Designing an antibody Fv against a bacterial ABM domain-containing protein

A helical histidine, with basic side chains and alanines for neighbours, marks this site on a bacterial ABM domain-containing protein.

Target sequence: MIIVTGHAIARPDTEAKVEHLAVEHVLRSRAEPGCVSHEVSRDVLQPLRFVFVERWGDMATLQAHFRLEASRKFAHAIAGLCDASPQMAIYQADAIHTGG

Starting Fv: VH: QVQLVQSGAEVKKPGASVKVSCKGSGYTFALYYIHWVRQAPGQRLEWIGEIDSWDGETKYNQKFKGRVTLTVDISASTAYMELSSLRSEDTAVYYCARVSWWLADVFDIWGQGTLVTVSS VL: DVVMTQSPLSLPVTPGEPASISCRSSQSLVDDDGATFLNWYLQKPGQSPQLLIYGLSQRASGVPDRFSGSGSGTDFTLKISRVEAEDVGVYYCMQGYEEPYTFGQGTKVEIK

Predicted starting complex, target first:
């Protein structure tokens, strides 16, 4: 299981556009082969901070996702709408079953 | 610290081949493309091509297609550029540069450069 | 291929004063979402190129805020608000819109 976390901090004047592009990206990504989940949320303590949490079956499907032109365009568009560069981290993880 | 370290300078005769190495350290090599760029004396920087370190898939500038081969050895975190049928016009400093999968045109870290001299 | 044209090719500067470098592309570098695929690099004397700015105006990590990028579809500018001695070197613009990626001729900035 591959987990991707990331965040983007919109400017007040770009907040609505960042949300729009993020929702489009999430919905598109959910339909891709190997996407287990893809979610975007706001940080309630920093409402301009959009937080991404993604789960991918393996690195090959994550690689395929990054190669899509739509993903590349999203990354560039979001960077232009934020003052600081968006952040991302990639983890290789196994679920620990909790019995619930 | 993130680094790309290239092999040393080379002197070649016309018609020979050269293979330049580029070793990455301080980061996950397989998450990045390696691009190759050269600069001949008095000339512009010139893009040669890219290789995806994950699966070895390549793209080449058409100017070099047929003479350049890009490869990777993931276990050694090393990319290679081989240029064949060398001519005097190929005398240049050759750079490798790192590009993330998610910002695919942004050369964020460069190797130190490798001077290749082609002389008769 | 997209042709990138820089001016001036040589820029003598006095420390503490502003500097401006122009770059022009033979076609638009802006996509349908408004992202601009124009990057700037600095090659200091005896060094390899280093990233300054990507995506028109985004400073790379560790790049001082005296550097700024701006422009429109085909006309781009790198500004240094107050030149420092460490800013000498050759500045290159690069388009990442379509392959082959192409660079400007370079602008040599030096202390006069």
């Amino acid at each position: 299981m591959i987990i991707v976390t990331g965040h983007a901090i919109a400017r007040p004047d770009t907040e609505a556009k960042v949300e729009h592009l993020a929702v489009e990206h999430v919905l598109r990504s959910r339909a891709e082969p190997g996407c287990v989940s893809h979610e975007v949320s706001r940080d309630v303590l920093q409402p301009l901070r959009f937080v991404f949490v993604e789960r991918w079956g393996d690195m090959a499907t994550l690689q395929a996702h990054f190669r899509l032109e739509a993903s590349r365009k999203f990354a560039h568009a979001i960077a232009g709408l934020c003052d600081a560069s968006p952040q991302m981290a990639i983890y290789q993880a196994d679920a620990i079953h909790t019995g619930g | 610290q993130v680094q790309l370290v290239q092999s040393g300078a080379e002197v070649k005769k016309p018609g020979a081949s050269v293979k330049v190495s580029c070793k990455g350290s301080g980061y996950t090599f397989a998450l990045y493309y390696i691009h190759w760029v050269r600069q001949a004396p008095g000339q512009r920087l010139e893009w040669i091509g890219e290789i995806d370190s994950w699966d070895g898939e390549t793209k080449y500038n058409q100017k070099f297609k047929g003479r350049v081969t890009l490869t990777v050895d993931i276990s050694a975190s090393t990319a290679y550029m081989e240029l064949s049928s060398l001519r005097s016009e190929d005398t240049a400093v050759y750079y490798c540069a790192r590009v993330s999968w998610w910002l695919a045109d942004v050369f964020d870290i460069w190797g130190q450069g490798t001077l290749v001299t082609v002389s008769s | 291929d997209v042709v990138m044209t820089q001016s001036p090719l040589s820029l003598p500067v006095t420390p503490g004063e502003p500097a401006s470098i122009s770059c022009r592309s033979s076609q638009s570098l802006v996509d349908d979402d408004g992202a601009t695929f124009l990057n700037w690099y600095l090659q200091k004397p005896g060094q390899s190129p280093q990233l300054l700015i990507y995506g028109l105006s985004q400073r790379a990590s560790g790049v001082p805020d005296r550097f700024s990028g701006s422009g429109s579809g085909t006309d781009f500018t790198l500004k240094i608000s107050r030149v420092e001695a460490e800013d000498v070197g050759v500045y290159y613009c690069m388009q990442g819109y379509e392959e082959p990626y192409t660079f400007g001729q370079g602008t040599k900035v030096e202390i006069k």

Structures and outcomes alike are computed, not measured, with each mutation's effect inferred from how a model rates the predicted interface. Antibody residues carry the label VH or VL and are numbered sequentially along each chain; unlabelled residues are the target's.

Initially, VH D105 hydrogen-bonds to that histidine, H76. VH D52, VH D55 and VH E57 form salt bridges with R67, while VH W101 and VH W102 lie against F66. Each variant is compared with the parent sequence, the best design so far.

1. Problem: What does VH W54L + VL Q58I do? Solution: It underperforms in silico, so the parent sequence stays. VH L54 still meets M59 and Q63. VL I58 rests on A79 but cannot make glutamine's hydrogen bonds to the backbone of A79 and C82. Either the missing aromatic ring or the lost bonds could be responsible.

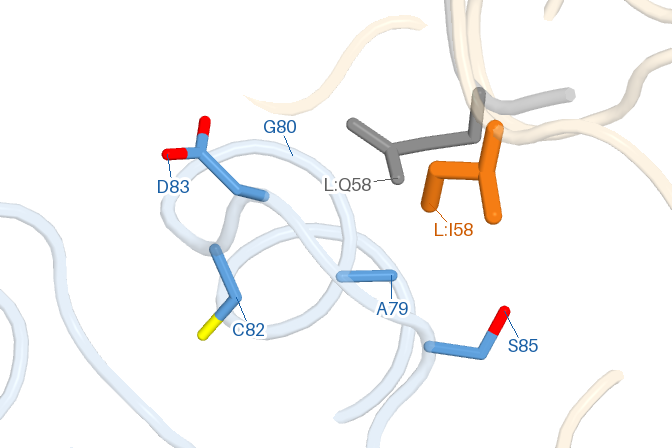
VL Q58I, with the old side chain gray, the new one orange, and target residues including A79 and C82 blue. Each close-up shows one of several predicted models, with close polar atoms joined by dashes; the text goes by what most predictions agree on, which may be fewer bonds.

2. Problem: How does VH W54F + VH L103I fare? Solution: It is predicted to bind more tightly and becomes the parent sequence. In CDR-H2, VH F54 keeps M59 and Q63 and adds A60. In CDR-H3, VH I103 only grazes H76, where leucine lay against A75 and H76. VH W102 gains I90, although VH D55 loses its hydrogen bond to Q63. A compact ring may suit the helix around A60, but neither mutation is tested alone.

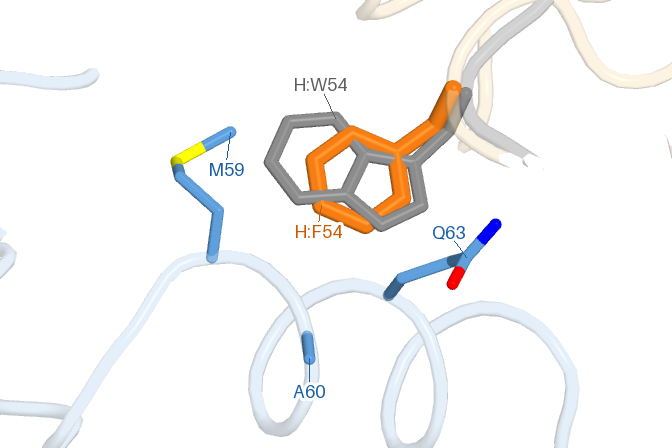
VH W54F beside target M59, A60 and Q63.

3. Problem: What follows from VH I103Y? Solution: It scores about level with the parent sequence and is not kept. Tyrosine turns a glancing touch on H76 into packing against A75, H76 and A79. Elsewhere, VH Y33 gains a hydrogen bond to R72 and VH W102 loses I90. Covering more of this helix brings no evident net benefit.

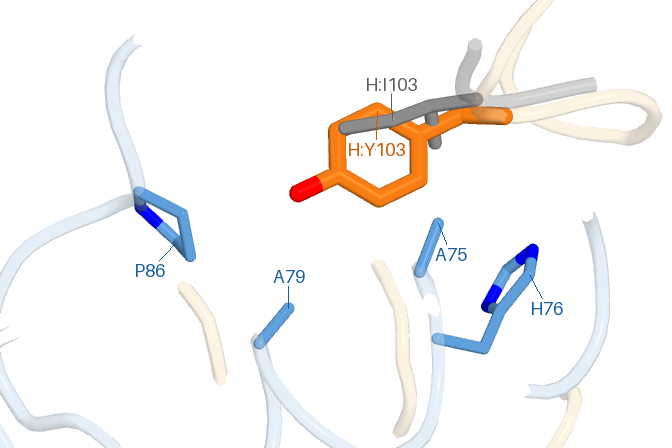
VH I103Y with target A75, H76 and A79.

4. Problem: How does VH D105N + VL D31N compare? Solution: It is expected to be a much weaker binder and is dropped. VH N105 loses the hydrogen bond to H76, and VL N31 withdraws to the edge of K73. Both mutations remove negative charge facing a stretch that includes R72 and K73, so weaker electrostatic attraction is plausible, though their shares cannot be separated.

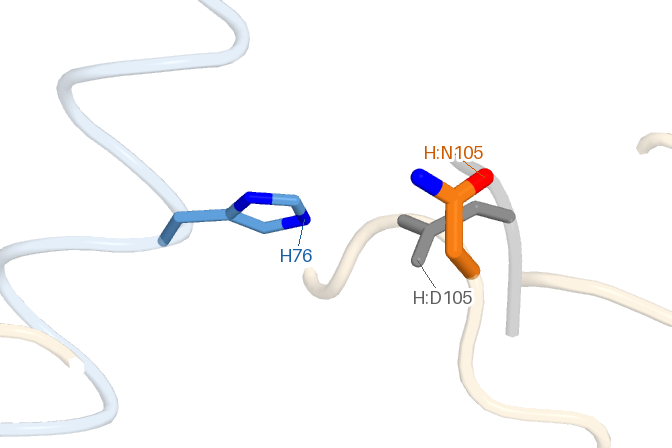
VH D105N near target H76.

5. Problem: What is the effect of VH Y33P? Solution: It is predicted to be very harmful, and the parent sequence stands. Either residue at this CDR-H1 position only brushes R67. However, VH D55 and VH E57 lose their salt bridges to R67, and VH D52 its hydrogen bond to Q63. Proline's constrained backbone may disturb the neighbouring loop, and new contacts, such as VH W101 with M88, do not compensate.

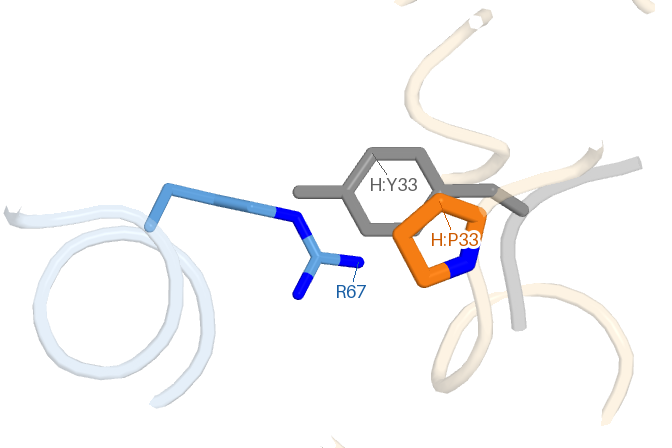
VH Y33P near target R67.

6. Problem: Where does VL D33Y + VL Q58I land? Solution: It outperforms the parent sequence in silico, and both mutations carry forward. In CDR-L1, aspartate only skimmed K73. VL Y33 nestles against L21, K73, F74 and A77, hydrogen-bonds to E24 and makes a backbone hydrogen bond with K17. VL D32 gains a salt bridge to K73, while VL I58 again gives up glutamine's hydrogen bonds. The tyrosine, offering a ring to a nonpolar patch and a hydroxyl to an acid, seems the likelier contributor, but it is not isolated.

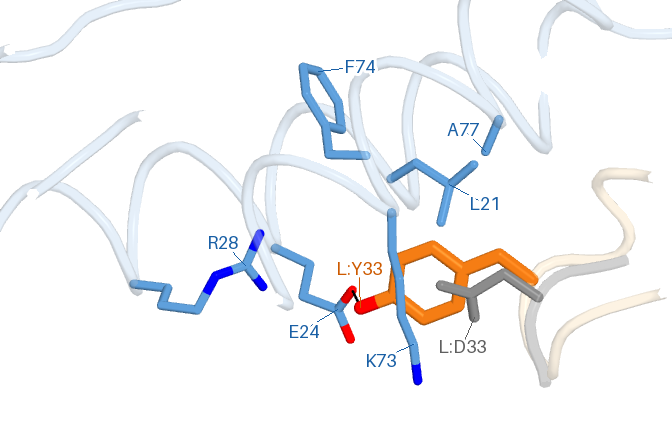
VL D33Y among target L21, E24, K73, F74 and A77.

7. Problem: What happens with VH D55L + VL Y33Q? Solution: The variant is predicted to bind more weakly and is set aside. VH L55 cannot form aspartate's salt bridge to R67, and VH D52 also loses its bridge, though VH E50 gains one. VL Q33 keeps a hydrogen bond to E24 but loses the ring's packing and the bond to K17. Either site could explain the decline.

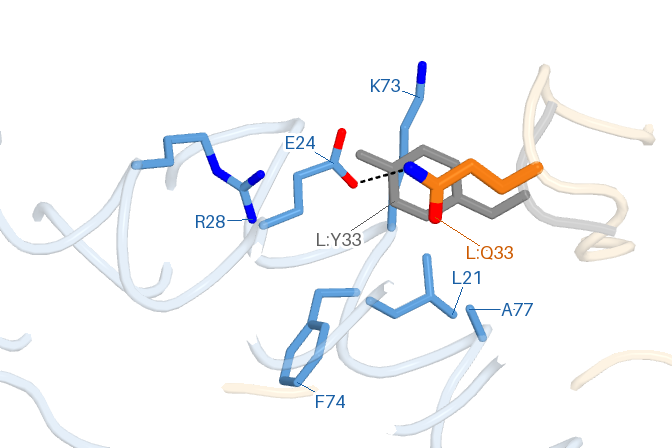
VL Y33Q among target L21, E24, K73, F74 and A77.

8. Problem: How does VH A104N + VL D32E fare? Solution: It is predicted to be harmless but no help, so the parent sequence stays. VH N104 hydrogen-bonds to R72, while alanine's backbone bond to H76 disappears. VL E32 preserves the K73 salt bridge and adds packing there, but VL Y33 loses F74. These exchanges may roughly cancel.

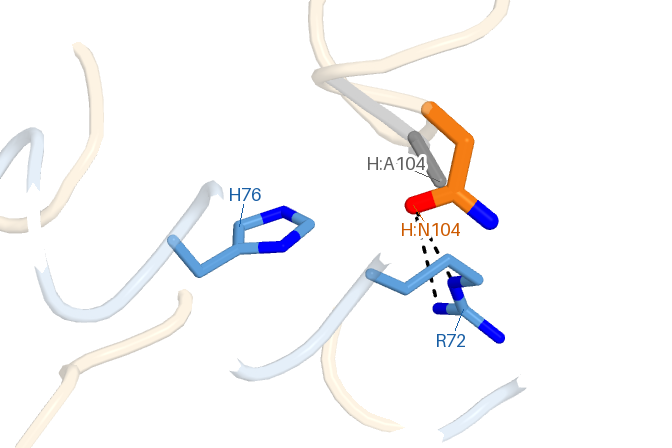
VH A104N with target R72 and H76.

9. Problem: What does VH A104F + VL Y33D do? Solution: It scores far below the parent sequence and is discarded. VH F104 still lies against R72 but lacks the backbone bond to H76. VL D33 makes only faint contact with K17 and A77, abandoning tyrosine's packing and hydrogen bonds. A short acid probably suits this nonpolar patch beside E24 poorly, although the bulky phenylalanine may also contribute.

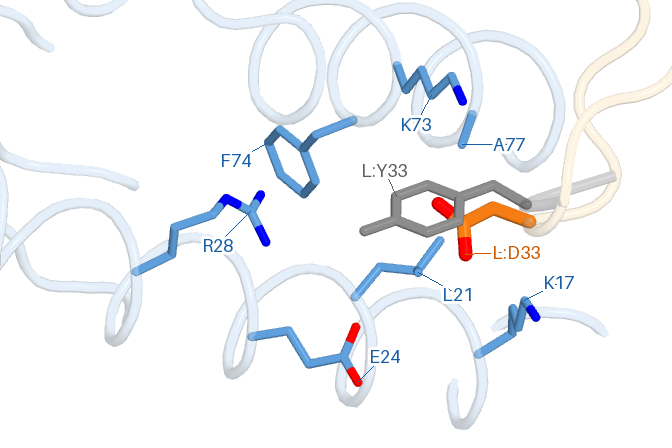
VL Y33D with target K17, L21, E24 and A77.

10. Problem: What follows from VL I58W? Solution: The variant is predicted to bind much more weakly and is not kept. Isoleucine in CDR-L2 rested on A79; tryptophan hydrogen-bonds to that residue's backbone and also spreads over C82, D83 and A84. Meanwhile, the backbone bonds from VH A104 to H76 and from VL Y33 to K17 vanish. The large ring may shift the Fv's seating, since its own contacts do not explain the drop.

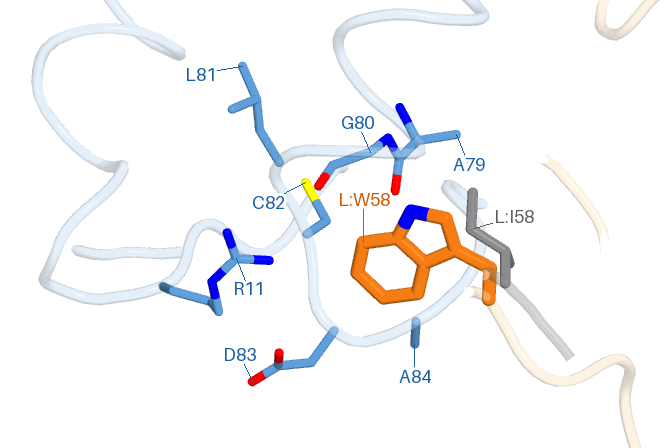
VL I58W beside target A79, C82, D83 and A84.

11. Problem: How does VH Y33V + VH A104R compare? Solution: It performs about equally in silico, leaving the parent sequence in place. VH V33 gives up only marginal contact with R67 and R72. VH R104 loses the H76 bond but gains a salt bridge to E69 and a hydrogen bond to the R67 backbone, perhaps offset by repulsion from nearby R72. Tolerance of valine suggests that variant 5 suffers from introducing proline more than from removing tyrosine.

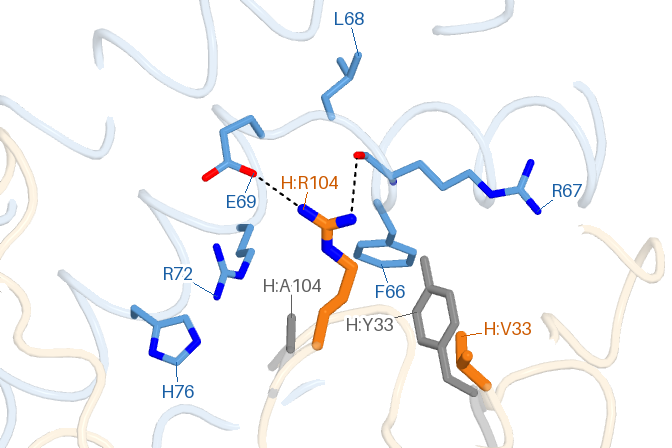
VH Y33V + VH A104R with target R67, E69, R72 and H76.

12. Problem: Where does VH F54W + VH W101F land? Solution: It underperforms badly in silico and is dropped. VH W54 meets the same residues as phenylalanine did. VH F101 retains Q63 and F66 but no longer reaches M59. The VH E57 salt bridge to R67 and the VH A104 bond to H76 also go. Tryptophan's breadth may matter at VH 101, but the reversion at VH 54 could share the cost.

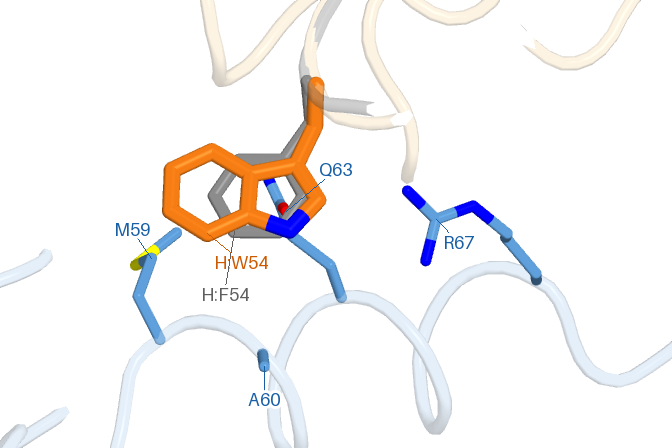
VH F54W beside target M59, A60, Q63 and R67.

13. Problem: What is the effect of VL I58K? Solution: It is predicted to be neutral, and isoleucine stays. Lysine trades packing against A79 for hydrogen bonds to the backbone of C82 and D83, so a flexible polar side chain apparently fits too. VH A104 loses its H76 bond here without a net penalty, suggesting that this loss alone does not explain variant 10.

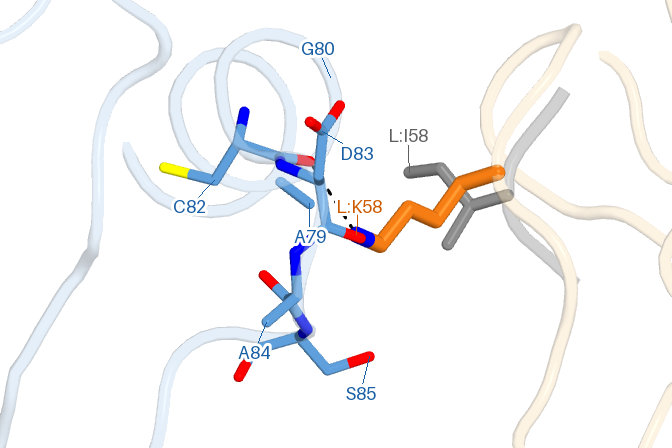
VL I58K beside target A79, C82 and D83.

14. Problem: What happens with VL F37Y? Solution: This variant is expected to be a stronger binder and becomes the parent sequence. Both rings sit against H76 from CDR-L1, and no new hydrogen bond appears. The added hydroxyl may suit the polar surroundings, but the contacts do not account for the gain.

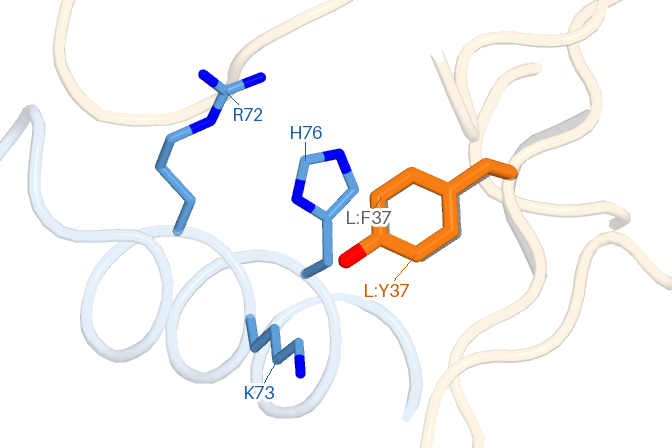
VL F37Y with target R72, K73 and H76.

15. Problem: What does VH I103Y + VH V106I do? Solution: It scores on a par with the parent sequence and is not adopted. VH Y103 adds H76 to isoleucine's contact with A75, and VH I106 just reaches H76, where valine had no lasting contact. VH Y33 engages R72, while VH A104 loses its H76 bond. As in variant 3, extra bulk here seems merely tolerated.

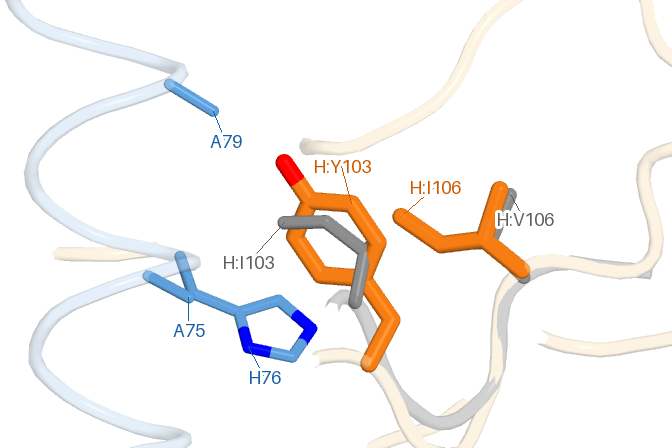
VH I103Y + VH V106I with target A75, H76 and A79.

The best design overall is variant 14, which scores far above the start and carries VH W54F + VH L103I + VL D33Y + VL F37Y + VL Q58I.

Final Fv: VH: QVQLVQSGAEVKKPGASVKVSCKGSGYTFALYYIHWVRQAPGQRLEWIGEIDSFDGETKYNQKFKGRVTLTVDISASTAYMELSSLRSEDTAVYYCARVSWWIADVFDIWGQGTLVTVSS VL: DVVMTQSPLSLPVTPGEPASISCRSSQSLVDDYGATYLNWYLQKPGQSPQLLIYGLSIRASGVPDRFSGSGSGTDFTLKISRVEAEDVGVYYCMQGYEEPYTFGQGTKVEIK

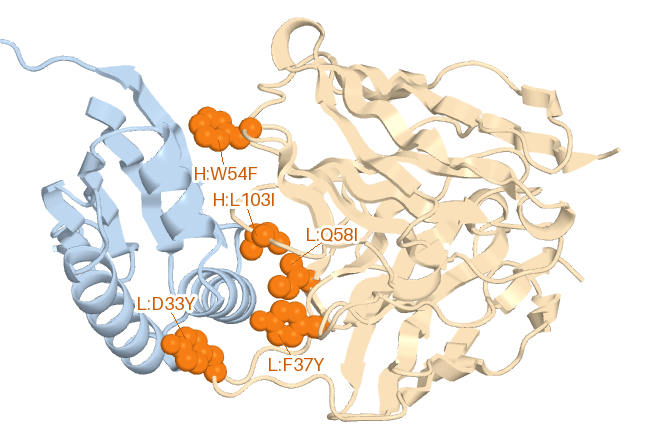
The whole final complex, with the target pale blue, the binder pale orange and side chains that differ from the start as orange spheres.

The predictions favor aromatic side chains on this target's nonpolar patches. VH F54, VH W101 and VH W102 together cover M59, A60, Q63, F66 and M88. Tyrosine is favored at VL 33, among L21, F74 and A77 and within reach of E24, and at VL 37, against H76. Only the VL 37 gain is traced to a single mutation.

They also favor acids facing the basic and polar residues: VH D52, VH D55 and VH E57 around Q63 and R67, VH D105 at H76, and aspartate or glutamate at VL 32 beside K73. There is latitude for isoleucine or tyrosine at VH 103, isoleucine or lysine at VL 58, and apparently alanine, asparagine or arginine at VH 104.

The clearest things to avoid are proline at VH 33 and tryptophan at VL 58. Paired mutations also caution against neutralizing VH D105 and VL D31 together, removing the ring at VL 33, or shrinking VH W101. Added contact alone does not reliably mean tighter predicted binding.